The target is the bacterial molybdopterin synthase sulfur carrier subunit.

Target sequence: MFNVTVEYFASLREQSGVDQEQVQVRARNYLELYRELQSKHGFDLDAAHVQVAVNDEFTLMSHPVQEGVRVVFIPPIAGG

Starting nanobody, numbered sequentially along the chain: EVQLVESGGGLVQAGGSLRLSCVASGIDSGLEMMAWYRQPPGNERDWVATIVKKLTQYADSVKGRFTVSRDNAKNTLYLQMNSLEPEDTATYYCWDAIRKIWGQGTLVTVSS

The two are predicted to dock like this:
């Protein structure tokens, strides 16, 4: 079990209803973490279109989850 | 009404520097997801840089030369452009990805 803080922006903030949350998770990497939170909140975005940043650094979705980190899931930013 | 206004463009010799500003007005909250784009004459608008909170990303063509930053107290986004090249000539636009609005643009011309 890992304790992490997850921050949300744009559509993820809208769909979760919160700016951030503290969660305890068994997810082994950030891809599994995203999918767990996607199931919890009903996020529409597929994990393939989402980037992750951990403690203010862009990180691979395959990277192992660490205790006490701040996690930001970043939706696509492209202008229309 | 929210508006973005860019400034700081102009004519500069290759190798020179410019600092662009993008001032947001009519907002109560900060600039959380912002980007710079540029449109070279006769071409499509290309992504340049993105800032989300403290995180930044850059197009390969500008890495190491351009720096995006933000001052939320002033509702201002900056683009510091160093080691400018003629191919950096473009109209530069700021983009608010949350509010889905563009600025009007500021022209940068880099002469050889």

All structures and binding outcomes described here came from computation rather than from experimental measurement.

The first trial combined K53V and K54A in the nanobody's CDR2. K53 formed a salt bridge with target E7 and lay against target F9, while K54 only grazed target D56. Engineered into the template (the best design so far, here the starting one), the pair was predicted to loosen binding and was dropped. The variant had no reliable bound structure. Losing the salt bridge may have mattered, but the two mutations could not be judged separately.

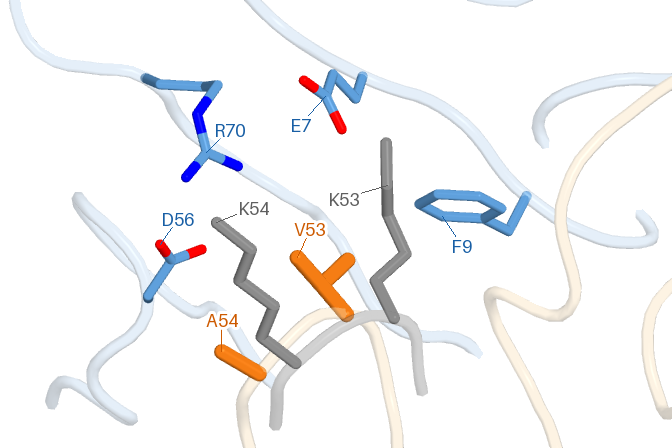
K53V and K54A near target E7, F9, D56 and R70, with old side chains in gray, new ones in orange and target residues in blue. Here and below, any dashes link polar atoms that lie close in one sampled model; a bond that most other predictions lack is treated as absent in the text.

The second trial made K54Q alone, replacing the lysine that brushed target D56 with a neutral side chain. Predicted binding strength was about level with the template, which stayed in place. Glutamine made the same marginal contact, suggesting that the positive charge had contributed little.

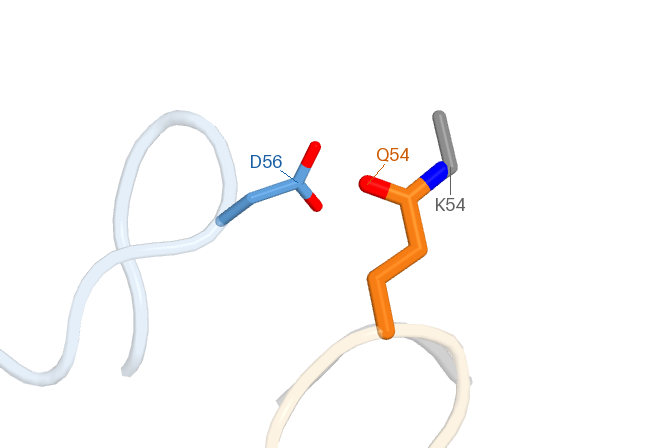
K54Q beside target D56.

The third trial introduced L55Q, also in CDR2. The leucine rested against target A53, D56, E57 and F58. Compared with the template, the variant was predicted to bind worse and was set aside. Its position on the target was uncertain. A polar amide was probably a poor substitute for leucine against the nonpolar side chains of target A53 and F58.

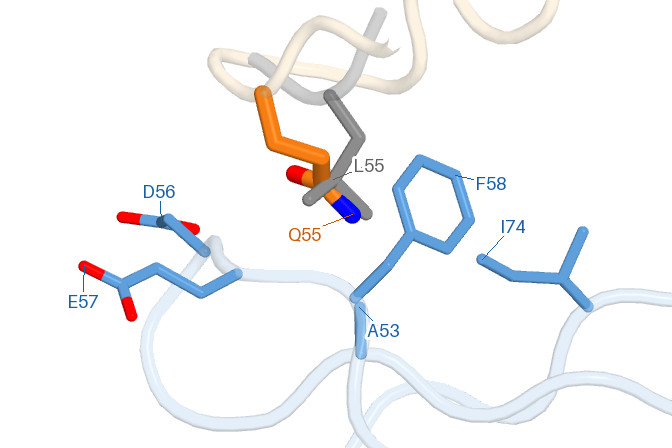
L55Q with target A53, D56, E57, F58 and I74.

The fourth trial paired W95Q with A97L in CDR3. W95 hydrogen-bonded to the backbone of target I77 and lay over target G79, whereas A97 scarcely reached that isoleucine. Relative to the template, the pair appeared in the model to disfavor complex formation, and it was not kept. No dependable binding geometry emerged. Either removing the broad indole ring or crowding the loop with leucine could have been responsible.

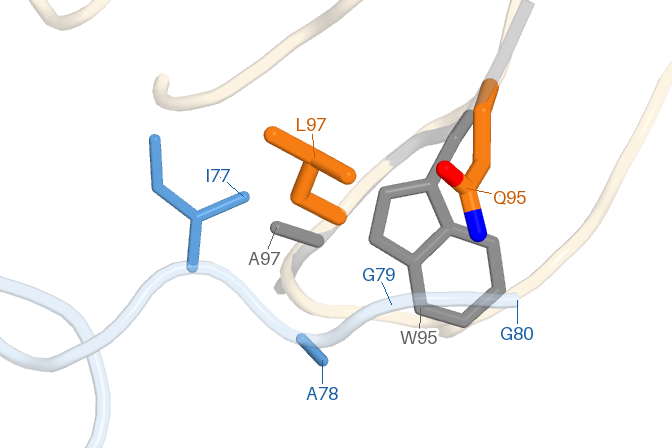
W95Q and A97L near target I77, A78, G79 and G80.

The fifth trial placed two aspartates in CDR2, K53D and L55D. These replaced the lysine paired with target E7 and the leucine seated against target A53 and D56 to F58. This set of mutations fell far short of the template in predicted binding and was discarded. The model could not place it with confidence. Repulsion was a plausible cause, since both carboxylates would face a surface already bearing target E7, D56 and E57, although neither mutation was tested alone.

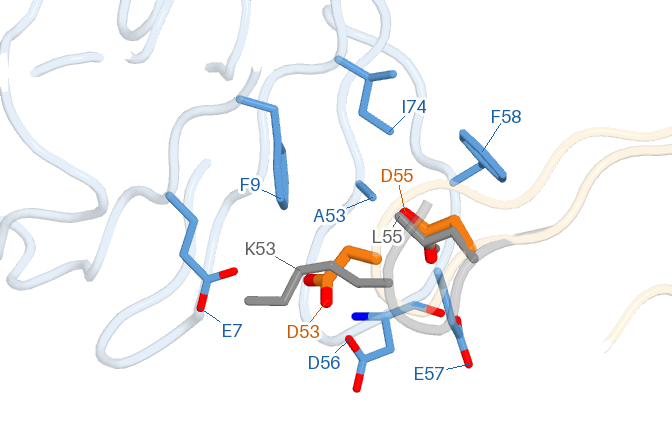
K53D and L55D, overlaid on the earlier design's pose, with target E7, F9, A53, D56, E57, F58 and I74.

The sixth trial combined M33Y in CDR1 with I98D in CDR3. M33 touched target F9, P75 and I77, while I98 had no consistent partner. Built into the template, the two mutations were predicted to tighten binding greatly, and this variant became the new template.

Y33 kept the methionine's contacts, added target A10 and I74, and hydrogen-bonded to the backbone of target P75 and I77. D98 formed a salt bridge with target R13 and a hydrogen bond to the backbone of target A10. Elsewhere, binder E32 gave up its own bridge to target R13, binder A35 replaced T50 against target I77, and binder L55 lost touch with target A53. Tyrosine seemed suited to a site offering both nonpolar side chains and exposed backbone, and aspartate to the nearby arginine, but this trial could not divide the credit.

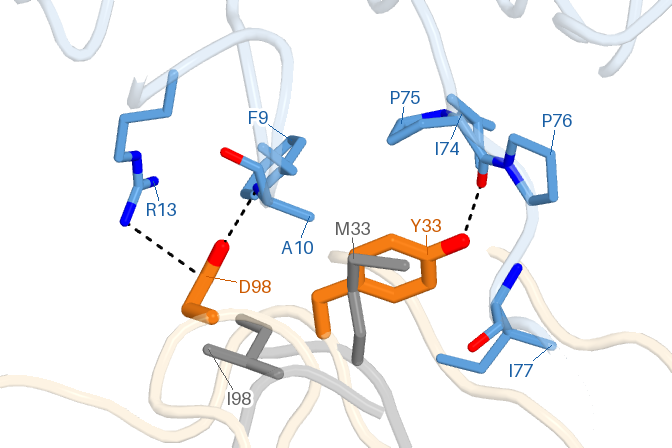
M33Y and I98D with target F9, A10, R13 and I74 to I77.

The seventh trial made Y33D, exchanging the ring that lay among target F9, A10, I74, P75 and I77 for a short acidic side chain. Computed binding strength was far lower than for the template, so tyrosine stayed. The variant lacked a trustworthy bound structure. Aspartate presumably left much of the site empty and brought a charge into largely nonpolar surroundings.

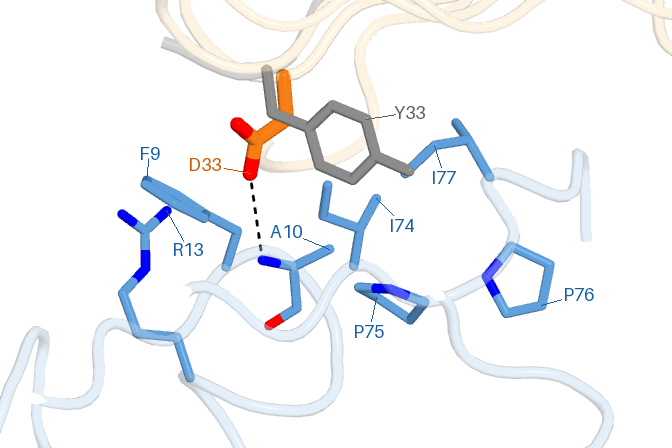
Y33D with target F9, A10, R13 and I74 to I77.

The eighth trial combined K53G and D98S. K53 bridged to target E7 and touched target F9, but also sat near the positive charge of target R70. D98 engaged target R13 and the backbone of target A10. In the prediction, variant and template came out roughly equivalent, and the template was retained.

G53 only skimmed target F9, S98 barely met target A10 and E14, and binder K100 lost its salt bridge to target E14. Meanwhile, binder K54 settled against target D56, binder L55 regained target A53, and binder W95 hydrogen-bonded to the backbone of target I77. These gains, with relief from repulsion by target R70, may have offset the losses. The salt bridges evidently were not essential in this combination.

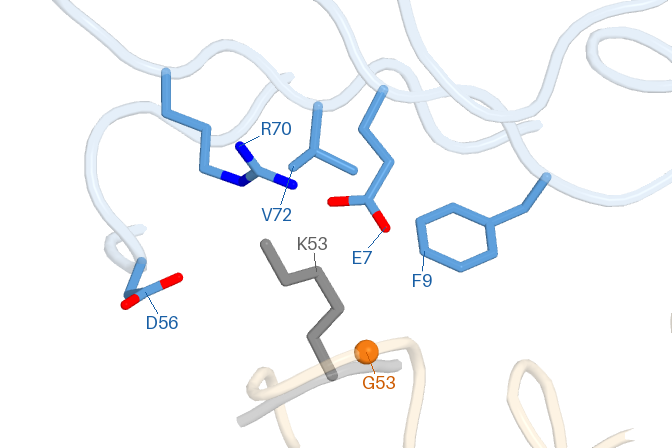
K53G with target E7, F9, D56, R70 and V72.

The ninth trial introduced Y33I, replacing the tyrosine that spanned target F9, A10, I74, P75 and I77 and bonded to the target backbone. Relative to the template, the mutation was predicted to disfavor complex formation strongly, and it was rejected. The docked arrangement was again uncertain. Hydrophobicity alone seemed insufficient here, perhaps because the short, branched isoleucine had neither the ring's reach nor a hydrogen-bonding group.

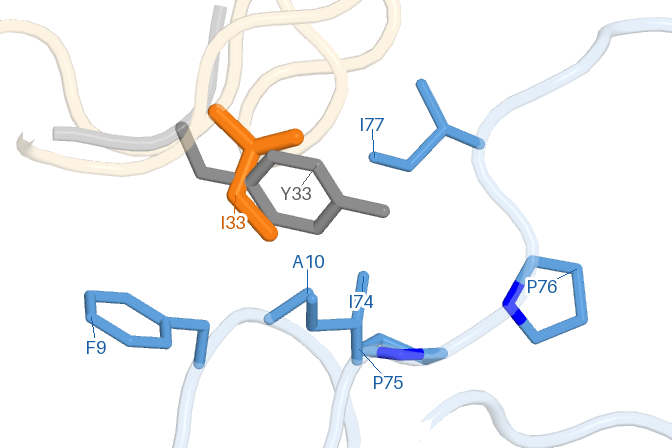
Y33I with target F9, A10 and I74 to I77.

The tenth trial made K53N, at the lysine lying against target E7 and F9 and near target R70. The variant underperformed the template in predicted binding and was not adopted. Asparagine hydrogen-bonded to target E7 and still touched target F9, while binder K54 and L55 gained contact with target D56 and A53, respectively. Losing the salt bridge was an incomplete explanation, since the glycine variant had also lacked it, and the contacts left the decline unexplained.

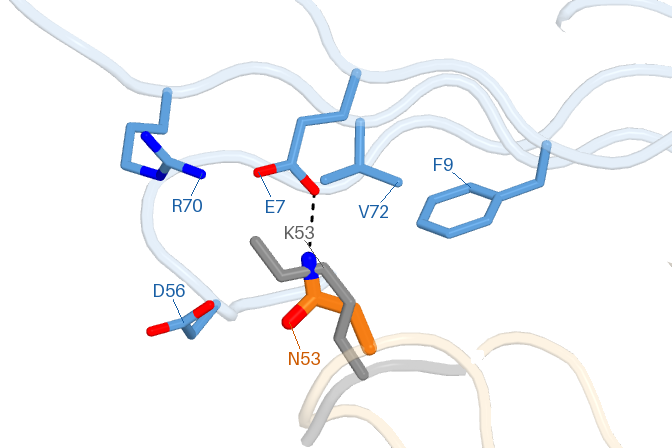
K53N with target E7, F9, D56, R70 and V72.

The eleventh trial introduced K100R in CDR3, where the lysine formed a salt bridge with target E14. Placed in the template, the mutation was predicted to leave binding about the same, and lysine was kept. Arginine formed the same bridge, so either long, basic side chain seemed able to serve.

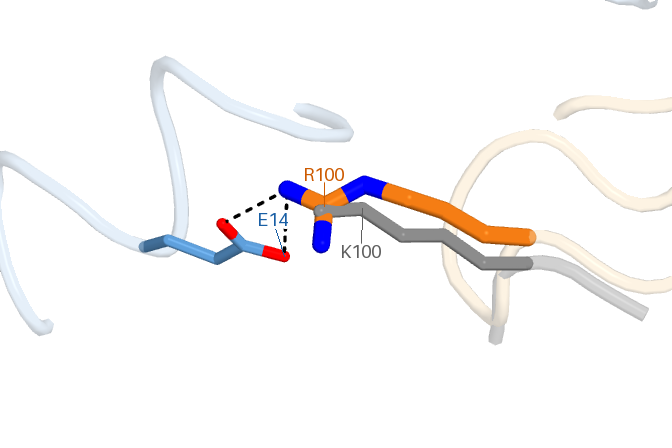
K100R beside target E14.

The twelfth trial made K53A, shortening the side chain that paired with target E7, lay on target F9 and approached target R70. Modelled binding strength was close to that of the template, which remained unchanged. The new alanine barely reached target E7 and F9, while binder K54 closed on target D56 and binder L55 on target A53. As a single mutation, this showed that the lysine was dispensable in the model, possibly because its attraction to the glutamate was partly cancelled by repulsion from the arginine.

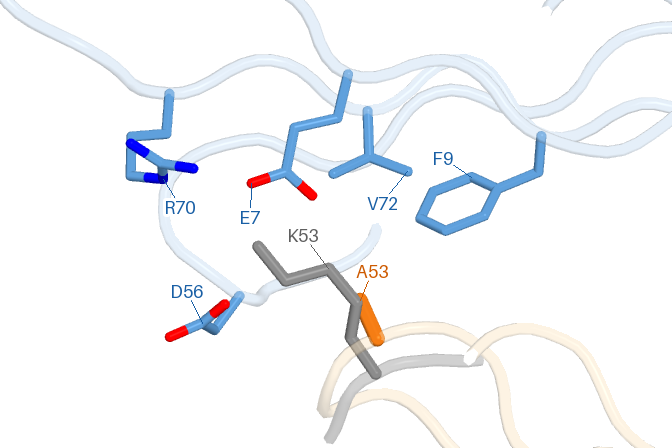
K53A with target E7, F9, D56, R70 and V72.

The thirteenth trial introduced E32G in CDR1. The glutamate lay against target F9 and had not bridged to target R13 since the sixth trial. Set against the template, the variant was predicted to bind better, and it became the new template. Glycine hardly touched target F9, and binder L55 recovered its contact with target A53. Removing an unpaired charge beside an aromatic ring may have helped, or the more flexible backbone may have let the loops settle.

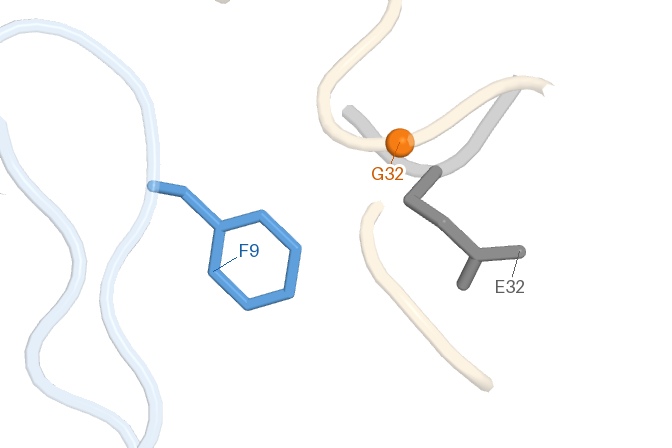
E32G beside target F9.

The fourteenth trial combined K53L and A97L. K53 now touched target V72 as well as E7 and F9, retaining its salt bridge and its proximity to target R70. A97 lightly contacted target A10 and I77. Relative to the template, the pair was expected to disfavor complex formation, and it was dropped.

L53 lay against target F9 and V72, and L97 against target I77. However, binder Y33 lost contact with target A10, and binder W95 with target I77. The larger residue at 97 may have displaced these neighbors. Both variants containing A97L fared worse in the predictions, but each carried a second mutation, so the cause remained open.

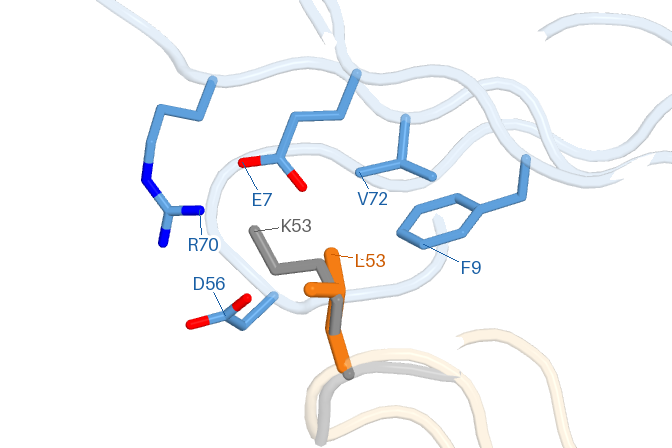
K53L with target E7, F9, D56, R70 and V72.

The fifteenth trial made L55F, enlarging the side chain that met target A53, D56, E57 and F58. In computed binding it stood far below the template, and leucine was retained. Phenylalanine kept all those contacts and reached target I74, but binder Q57 lost its contact with target F58. The rigid ring may have been too bulky for CDR2 to sit properly, an example of a wider reach giving no advantage.

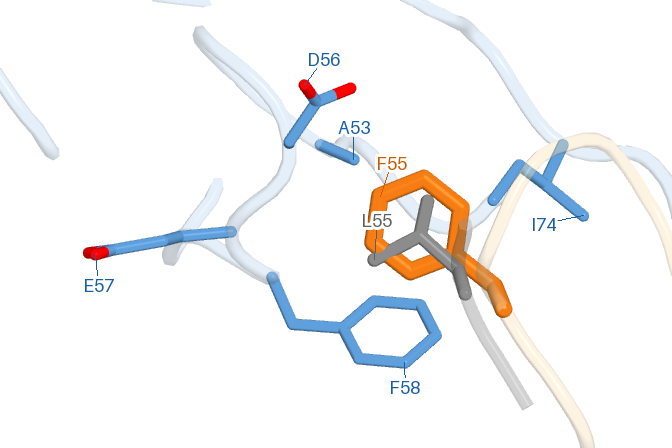
L55F with target A53, D56, E57, F58 and I74.

The sixteenth trial introduced Y33F, removing only the hydroxyl group. In this template, Y33 touched target F9, A10, I74, P75 and I77 and hydrogen-bonded to the backbone of P75. The mutation was predicted to loosen binding and was not kept. Phenylalanine preserved the packing but lost the hydrogen bond, which pointed to a real contribution from the hydroxyl. The decline was milder than with aspartate or isoleucine, suggesting that the ring also mattered.

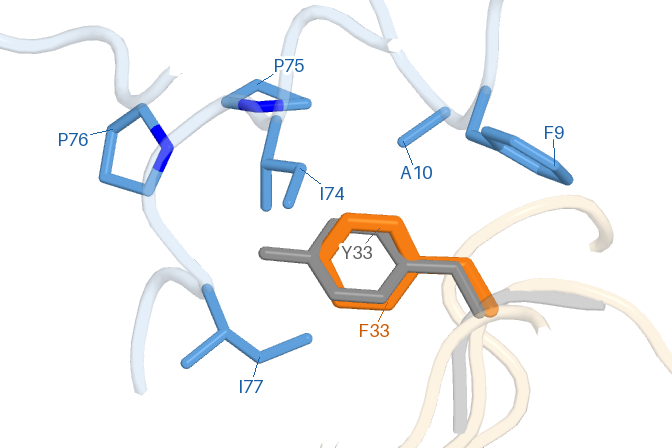
Y33F with target F9, A10 and I74 to I77.

The best design overall carried E32G, M33Y and I98D. It was predicted to bind far better than the starting nanobody, and its interface was modelled with confidence.

Final sequence: EVQLVESGGGLVQAGGSLRLSCVASGIDSGLGYMAWYRQPPGNERDWVATIVKKLTQYADSVKGRFTVSRDNAKNTLYLQMNSLEPEDTATYYCWDADRKIWGQGTLVTVSS

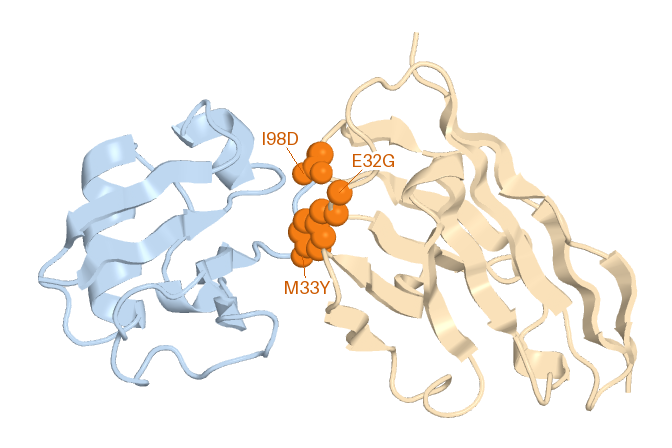
The whole final complex, with the target in pale blue, the binder in pale orange and side chains that differ from the start as orange spheres.

The predictions favored a binder built around tyrosine at position 33, its ring against target F9, A10, I74, P75 and I77 and its hydroxyl available to the backbone of P75. Binder A35, W47 and W95 surrounded target I77, and binder V52 met target F9 and I74. At binder position 55, a medium-sized aliphatic side chain suited the patch around target A53 and F58, with leucine preferred to both glutamine and phenylalanine. At position 32, glycine was preferred to an unpaired glutamate.

Charged pairs appeared more negotiable. Binder D98 complemented target R13, although its own contribution was never isolated, and either lysine or arginine at binder position 100 paired with target E14. Position 53 accepted lysine or alanine but did worse with asparagine, and position 54 accepted glutamine. The predictions argued against giving up the ring or hydroxyl at 33 and against polar or bulky replacements at 55. On the weaker evidence of paired mutations, they also discouraged acidic residues in CDR2 facing target E7, D56 and E57, replacement of binder W95, and enlargement of binder A97.